# A nanobody interface on an HPr domain-containing protein from Bacillus taeanensis

The target, an HPr domain-containing protein from Bacillus taeanensis, is represented by this sequence: MVYPKFKEEIKMKLEKHFVISEGFYTNRVFDFITLSKSVTSTITFYKDNMKANGKDMVRMMSLFLIVKKGDLISITAEGPNADAVLEEIITL

The starting binder is a 115-residue nanobody (VHH): EVQLVESGGGLVQAGESLRLSCAASGSISDDNTIGWYRQPPGKQREGVAAIFKDGDTWYAESVKGRFAISKANAKNTVYLQMNSLRPEDTAVYYCKVRHELTRYWGQGTQVTVSS

This is the structural model for those sequences.
């Protein structure tokens, strides 16, 4: 039997889905990376079968290089203030 | 509340250098992400360079090798050294400071590069 985990359930993981629109341009990827590196929450971006940790500049640039209007992007935030982090992303 | 004031812009000829400064009214520390953006005439604002909280730097491809971002925490000042300037570098340059979910912008300084 595995020893019960010491860590409690204080971490939150939230997810939001976005369809890429005219106002969601690739020049915003710099702002996504900047936010991801500024907060303690872990932000992960998904497109199709690809994913990128928001702090990983290389993977983030690669993922958003192929983003086009109409694409679906999923974003997860895990940690303190995950809902506020996701709200900030949509205002970028 | 942090206030940011950019300076060092002006009119220069292509190939020349400028150093932009961004003075902050509050303390700048390693807990801040600091960046420079620019808005060329008639275009959307774009990122130019940043120093992230973890000390990593980033540069837009169009400025790599020509621009260098730095900071002097003791002076609450961020710098952008711009070498080998080109007409397409003409823009209003803005300083931005981010701490967690809070962000501050400067008023901007004009840089004009003539051929």
């Amino acid at each position: 039997m595995v020893y019960p985990k010491f860590k409690e359930e204080i971490k939150m993981k939230l997810e939001k889905h976005f369809v890429i629109s005219e106002g969601f341009y690739t020049n915003r990827v710099f702002d996504f990376i900047t936010l991801s590196k500024s907060v303690t929450s872990t932000i992960t971006f998904y497109k199709d079968n690809m994913k990128a940790n928001g702090k990983d500049m290389v993977r983030m640039m690669s993922l958003f290089l192929i983003v086009k209007k109409g694409d679906l992007i999923s974003i997860t935030a895990e940690g303190p203030n995950a809902d506020a982090v996701l709200e900030e992303i949509i205002t970028l | 509340e942090v206030q940011l004031v950019e300076s060092g812009g002006g009119l220069v000829q292509a190939g020349e250098s400028l150093r932009l400064s961004c003075a902050a009214s509050g303390s700048i520390s390693d807990d801040n992400t600091i960046g420079w953006y620019r808005q060329p005439p008639g275009k959307q604002r774009e990122g130019v360079a940043a120093i992230f909280k973890d000390g990593d730097t980033w540069y837009a491809e169009s400025v790599k090798g020509r621009f260098a971002i730095s900071k002097a925490n003791a002076k609450n000042t961020v710098y952008l050294q711009m070498n080998s300037l080109r007409p397409e570098d003409t823009a209003v340059y803005y300083c931005k400071v981010r701490h967690e979910l809070t962000r501050y912008w400067g008023q901007g300084t004009q840089v004009t590069v003539s051929s």

The site is largely helical. One side presents the target's Phe30, Asp31, Ile33, Thr34, Lys37 and Met57, and the other its Leu35, Ser38, Ala84, Val85 and Glu88, with Val39 and Thr40 in an adjoining loop. Residues are numbered sequentially along each chain, without an antibody numbering scheme.

All structures and binding effects described here are computed, and none is measured. Each variant is built on and compared with the baseline, the best design up to that point.

## CDR3 and CDR2 along the helical face

The first variant changes binder arginine 98 to tyrosine. This CDR3 arginine lies against target Thr34, Leu35 and Ser38 and forms a salt bridge with Glu88. The variant is predicted to bind far more weakly than the baseline. The model cannot place it reliably on the target, plausibly because a rigid, neutral ring cannot replace a flexible cation beside Glu88.

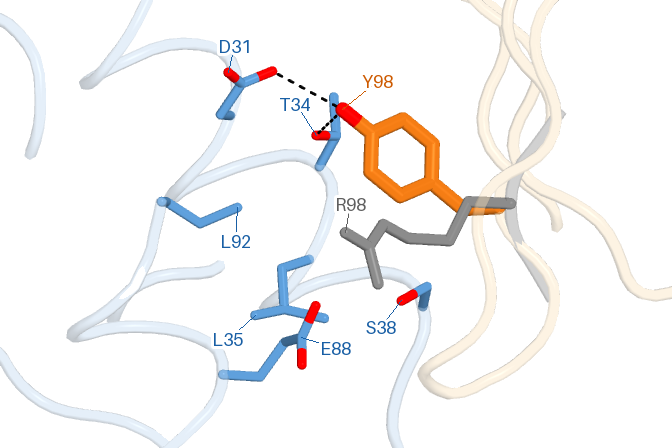
Arginine 98 (gray) to tyrosine (orange), with target residues in blue, including Leu35, Ser38 and Glu88. Each close-up shows one of several predicted models, with close polar atoms joined by dashes; the discussion ignores those that don't recur across predictions.

The next variant combines binder phenylalanine 52 to tyrosine, glutamate 100 to valine and leucine 101 to proline. In CDR2, Phe52 touches target Phe30, Ile33, Thr34, Lys37 and Met57. In CDR3, Glu100 grazes target Leu35 and Ser38 through Thr40, while Leu101 meets Val39, Ala84, Val85 and Glu88. With these mutations, predicted binding is much poorer, and no dependable complex emerges. Proline may distort CDR3, but the three effects cannot be separated.

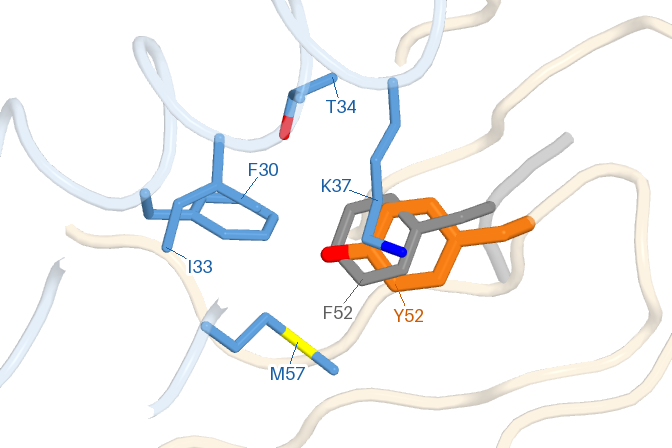
Phenylalanine 52 to tyrosine, overlaid on the earlier pose, near target Phe30, Ile33, Thr34, Lys37 and Met57.

## CDR2 and CDR1 near target Lys37 and Phe30

Binder aspartate 54 to tyrosine replaces a CDR2 residue that forms a salt bridge with target Lys37. Against the baseline, predicted binding is far weaker. The binding mode becomes uncertain, so it is unclear whether the lost charge, the added bulk or a change in loop shape is responsible.

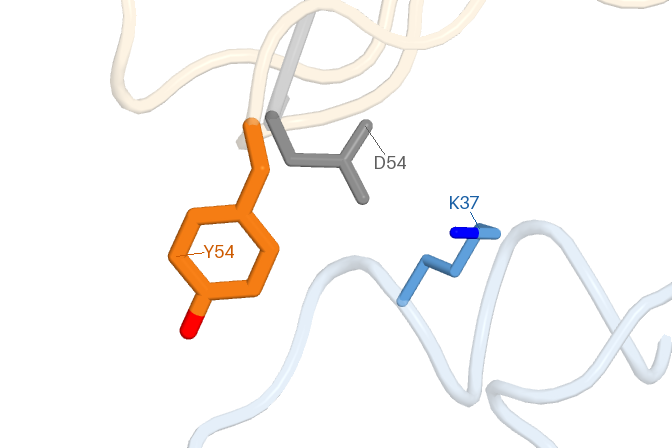
Aspartate 54 to tyrosine, beside target Lys37.

Another variant joins binder threonine 33 to leucine, lysine 53 to aspartate and tryptophan 58 to tyrosine. Thr33, in CDR1, touches target Thr34 and hydrogen-bonds to Ser38. In CDR2, Lys53 only brushes target Lys37 and Ser38, and Trp58 covers Phe30, Met57 and Met61. If all three are applied, binding is expected to fall sharply. No reliable arrangement is found, and none of the mutations can be singled out.

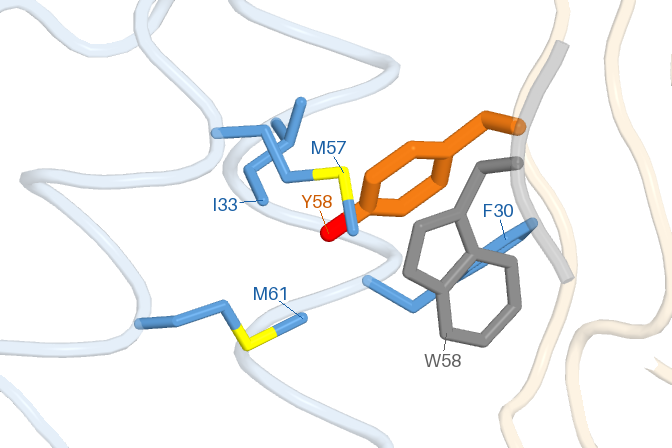
Tryptophan 58 to tyrosine, near target Phe30, Ile33, Met57 and Met61.

Binder lysine 53 to tyrosine, on its own, alters that marginal neighbour of target Lys37 and Ser38. For predicted binding, the mutation is strongly detrimental, and the nanobody's placement becomes doubtful. The lysine's sparse contacts do not explain so large an effect.

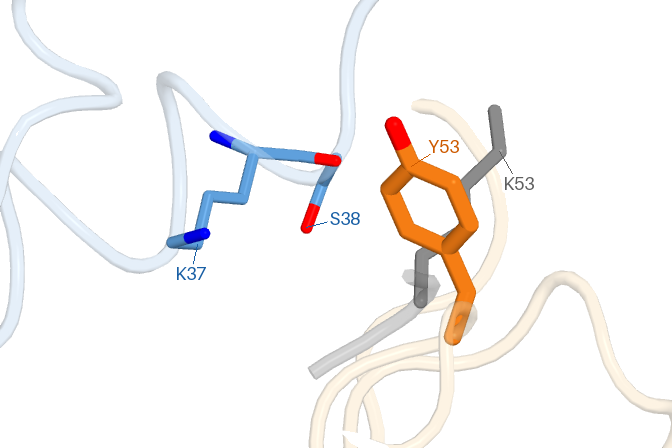
Lysine 53 to tyrosine, overlaid on the earlier pose, near target Lys37 and Ser38.

Binder alanine 50 to methionine lengthens a CDR2 side chain that rests on target Phe30. The variant shows greatly reduced binding in the model, with no trustworthy orientation. Since a methyl group already reaches the target's ring, there is probably too little room for methionine.

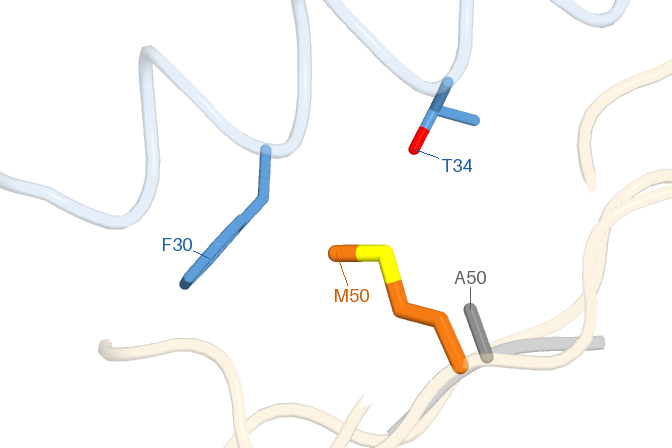
Alanine 50 to methionine, near target Phe30 and Thr34.

Binder aspartate 56 to lysine reverses the charge of CDR2's other salt-bridge partner for target Lys37. This variant is predicted to bind more weakly than the baseline. Its position on the target is unresolved, but exchanging an attraction for a likely repulsion would account for the loss. The starting design is still the baseline.

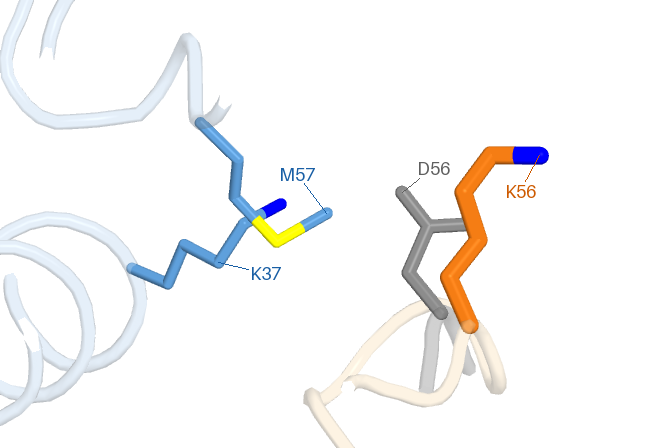
Aspartate 56 to lysine, overlaid on the earlier pose, near target Lys37 and Met57.

## Target Glu88 and the surface around Thr34

Binder arginine 103 to lysine keeps the charge of a CDR3 residue paired with target Glu88. If this mutation is made, binding is expected to be better, and the variant becomes the baseline. Lys103 retains the salt bridge. Binder Glu100 now touches target Val39 and hydrogen-bonds to the backbone of Thr40, while its own backbone bonds to that of Ser38. Binder Thr33, Arg98 and Leu101 lose their packing against target Thr34, Leu35 and Glu88, respectively. The gain may come from a small resettling of CDR3 more than from the ion pair itself.

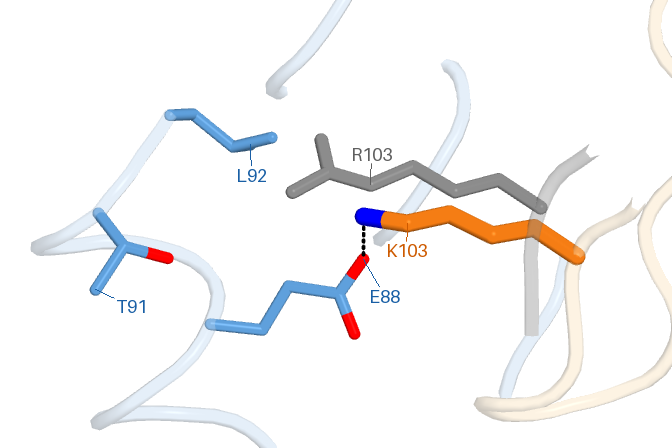
Arginine 103 to lysine, near target Glu88, Thr91 and Leu92.

Binder phenylalanine 52 to glycine removes a ring that now contacts target Phe30, Thr34, Lys37 and Met57. Relative to the baseline, computed binding is stronger, and the mutation is carried forward. Gly52 makes no lasting contact, and binder Asp54 loses its salt bridge to target Lys37. However, binder Trp58 gains packing on target Ile33 and Thr34 and a hydrogen bond to Thr34. The two large rings may have been competing for the same surface.

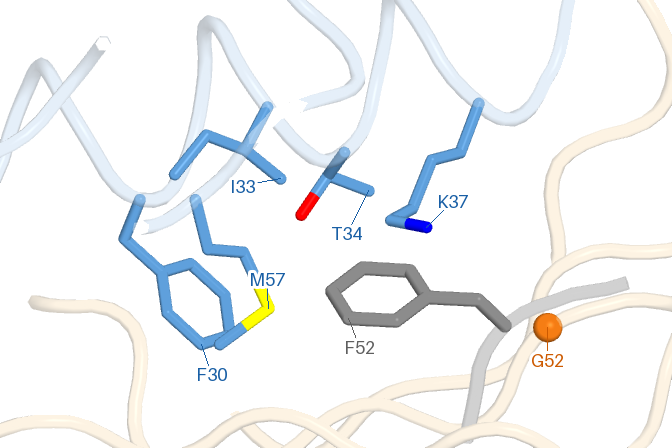
Phenylalanine 52 to glycine, near target Phe30, Ile33, Thr34, Lys37 and Met57.

Binder threonine 33 to valine swaps the hydroxyl that bonds to target Ser38 for a methyl group. If it is applied, binding is expected to stay about level, so the baseline keeps threonine. Val33 lies against target Lys37 and Ser38, suggesting that packing by a side chain of similar shape can stand in for the hydrogen bond.

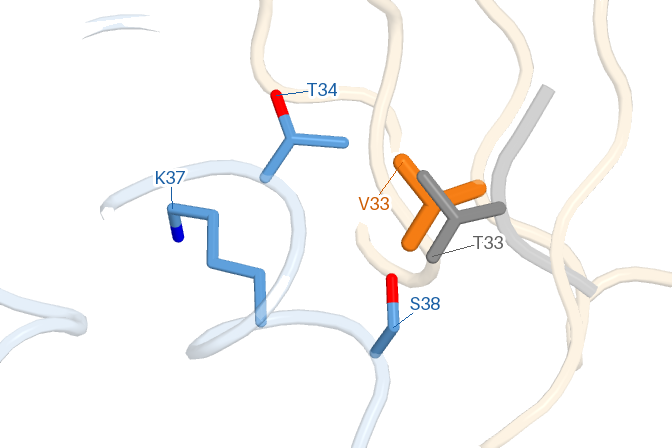
Threonine 33 to valine, near target Thr34, Lys37 and Ser38.

The following variant combines binder glycine 52 to phenylalanine, tryptophan 58 to leucine and glutamate 100 to glutamine. Gly52 has no stable contact, whereas Trp58 spans target Phe30, Ile33, Thr34, Lys37 and Met57 and hydrogen-bonds to Thr34. Glu100 engages target Ser38, Val39 and Thr40. For predicted binding, the combination is beneficial, and all three mutations enter the baseline.

The restored Phe52 covers target Thr34 and Lys37, Leu58 takes Phe30, Ile33 and Met57, and binder Asp56 gains contact with Met57. Gln100 keeps only the backbone hydrogen bond to target Ser38. No mutation can be credited alone, but the result fits the idea that positions 52 and 58 share room for one large ring.

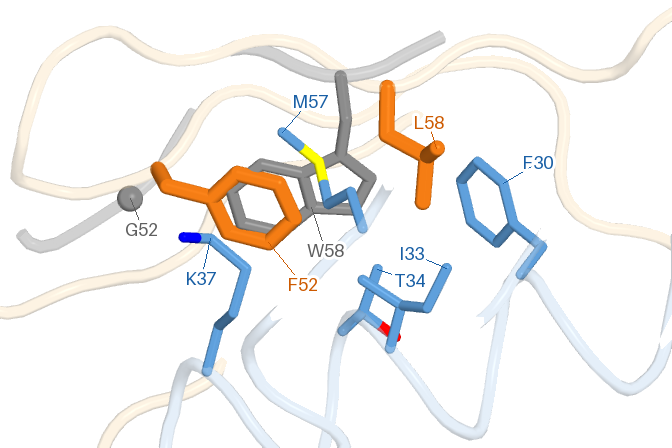
Tryptophan 58 to leucine and glycine 52 to phenylalanine, near target Phe30, Ile33, Thr34, Lys37 and Met57.

Binder phenylalanine 52 to aspartate, leucine 58 to tryptophan and arginine 98 to tyrosine are next made together. Phe52 and Leu58 divide the surface just described, while Arg98 touches target Leu35 and Ser38 and pairs with Glu88. The variant shows greatly reduced binding in the model.

Asp52 forms a salt bridge with target Lys37, Trp58 recovers its broad contacts, and Tyr98 packs on Leu35, Ser38 and Glu88, hydrogen-bonding to the last. Binder Thr33 shifts its hydrogen bond from target Ser38 to the Lys37 backbone, Asp56 leaves Met57, and Gln100 loses its backbone bond to Ser38. Tyr98 is a reasonable suspect, given its earlier result alone, although it is not isolated here.

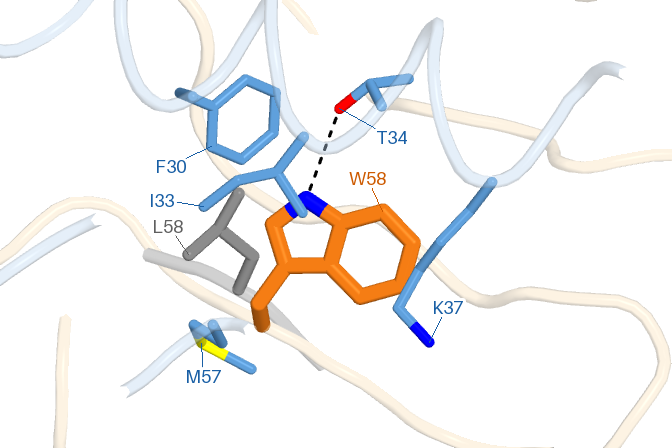
Leucine 58 to tryptophan, near target Phe30, Ile33, Thr34, Lys37 and Met57.

## The surroundings of target Met57 and Ser38

Binder aspartate 56 to phenylalanine replaces a residue that both pairs with target Lys37 and touches Met57. The variant is expected to show weaker binding than the baseline. Phe56 keeps the Met57 contact but cannot form the salt bridge. Taken with the lysine result, this suggests that negative charge is what the position contributes.

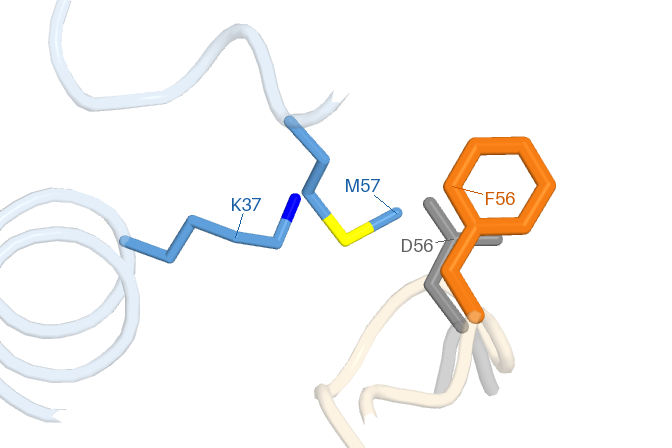
Aspartate 56 to phenylalanine, near target Lys37 and Met57.

Binder tyrosine 59 to isoleucine alters a CDR2 residue that scarcely reaches target Phe30. With this mutation, modelled binding is comparable, and the baseline stands. Ile59 has no persistent target contact, consistent with a peripheral position.

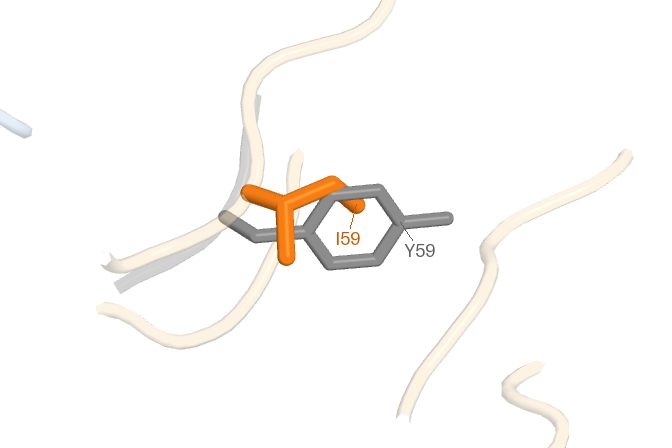
Tyrosine 59 to isoleucine, with no target residue close enough to be drawn.

Binder threonine 33 to tyrosine puts a large ring in place of the residue hydrogen-bonded to target Ser38. Against the baseline, predicted binding is weaker. Tyr33 rests on target Thr34 and binder Asn32 gains contact with Ser38, but both Thr33's hydrogen bond and Gln100's backbone bond to Ser38 disappear. Because valine is tolerated, bulk is a likelier cause than the missing threonine hydroxyl.

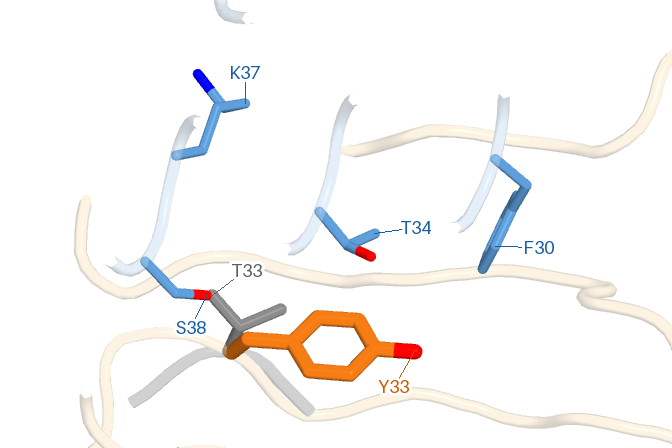
Threonine 33 to tyrosine, near target Phe30, Thr34, Lys37 and Ser38.

A further variant combines binder threonine 33 to valine, histidine 99 to asparagine and lysine 103 to arginine. Thr33 bonds to target Ser38, His99 in CDR3 has no regular target contact, and Lys103 pairs with Glu88. If these are applied, binding is expected to stay roughly flat, and the baseline is retained. Val33 touches target Thr34 and Ser38, Asn99 remains unengaged, Arg103 keeps the salt bridge, and binder Gln100 gains a backbone hydrogen bond to Ser38. Lysine's earlier advantage may depend on context or be offset by the other mutations.

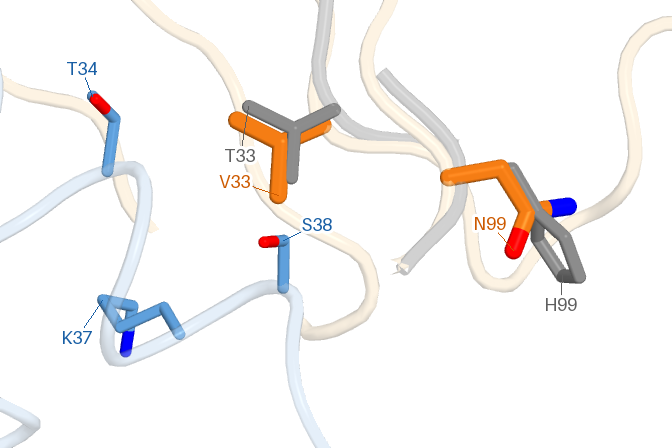
Threonine 33 to valine and histidine 99 to asparagine, with target Thr34, Lys37 and Ser38.

## The complex as a whole

The best design overall has this sequence: EVQLVESGGGLVQAGESLRLSCAASGSISDDNTIGWYRQPPGKQREGVAAIFKDGDTLYAESVKGRFAISKANAKNTVYLQMNSLRPEDTAVYYCKVRHQLTKYWGQGTQVTVSS

It differs from the start by tryptophan 58 to leucine, glutamate 100 to glutamine and arginine 103 to lysine, with position 52 back at phenylalanine. Its predicted binding is far better than that of the starting nanobody, although the modelled interface carries only moderate confidence.

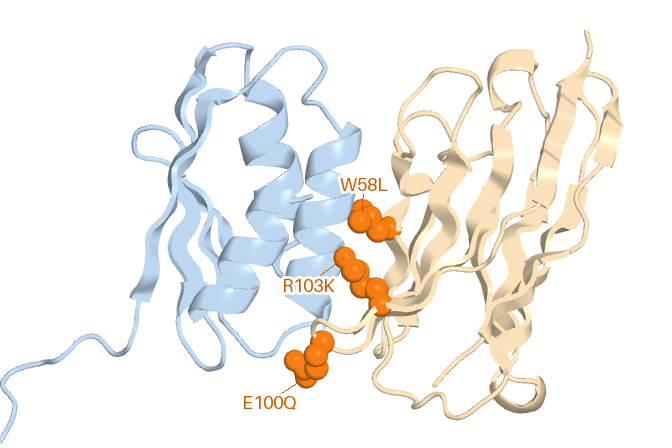
The final complex, with the target in pale blue, the binder in pale orange and the side chains that differ from the start as orange spheres.

The predictions favor a binder that meets two opposite charges on the target. Glu88 is best served by binder Arg98 and a cation at 103, where lysine does at least as well as arginine. Target Lys37 pairs with binder Asp54 and Asp56 in the best design, although the Asp54 bridge is lost in one improved variant and so appears dispensable.

For the nonpolar surface, the predictions favor a small Ala50 against target Phe30 and only one large ring between binder positions 52 and 58. The best arrangement has Phe52 over target Thr34 and Lys37, and Leu58 over Phe30, Ile33 and Met57. Binder position 33 suits a compact threonine or valine beside target Ser38, which also bonds to the backbone of binder Gln100. Binder Leu101 against target Ala84 and Val85, and framework Tyr37 against Phe30 and Asp31, complete the interface, though neither is tested alone.

The predictions disfavor tyrosine at binder positions 33, 53, 54 and 98, methionine at 50, and replacing the negative charge at 56 with a cation or an aromatic ring.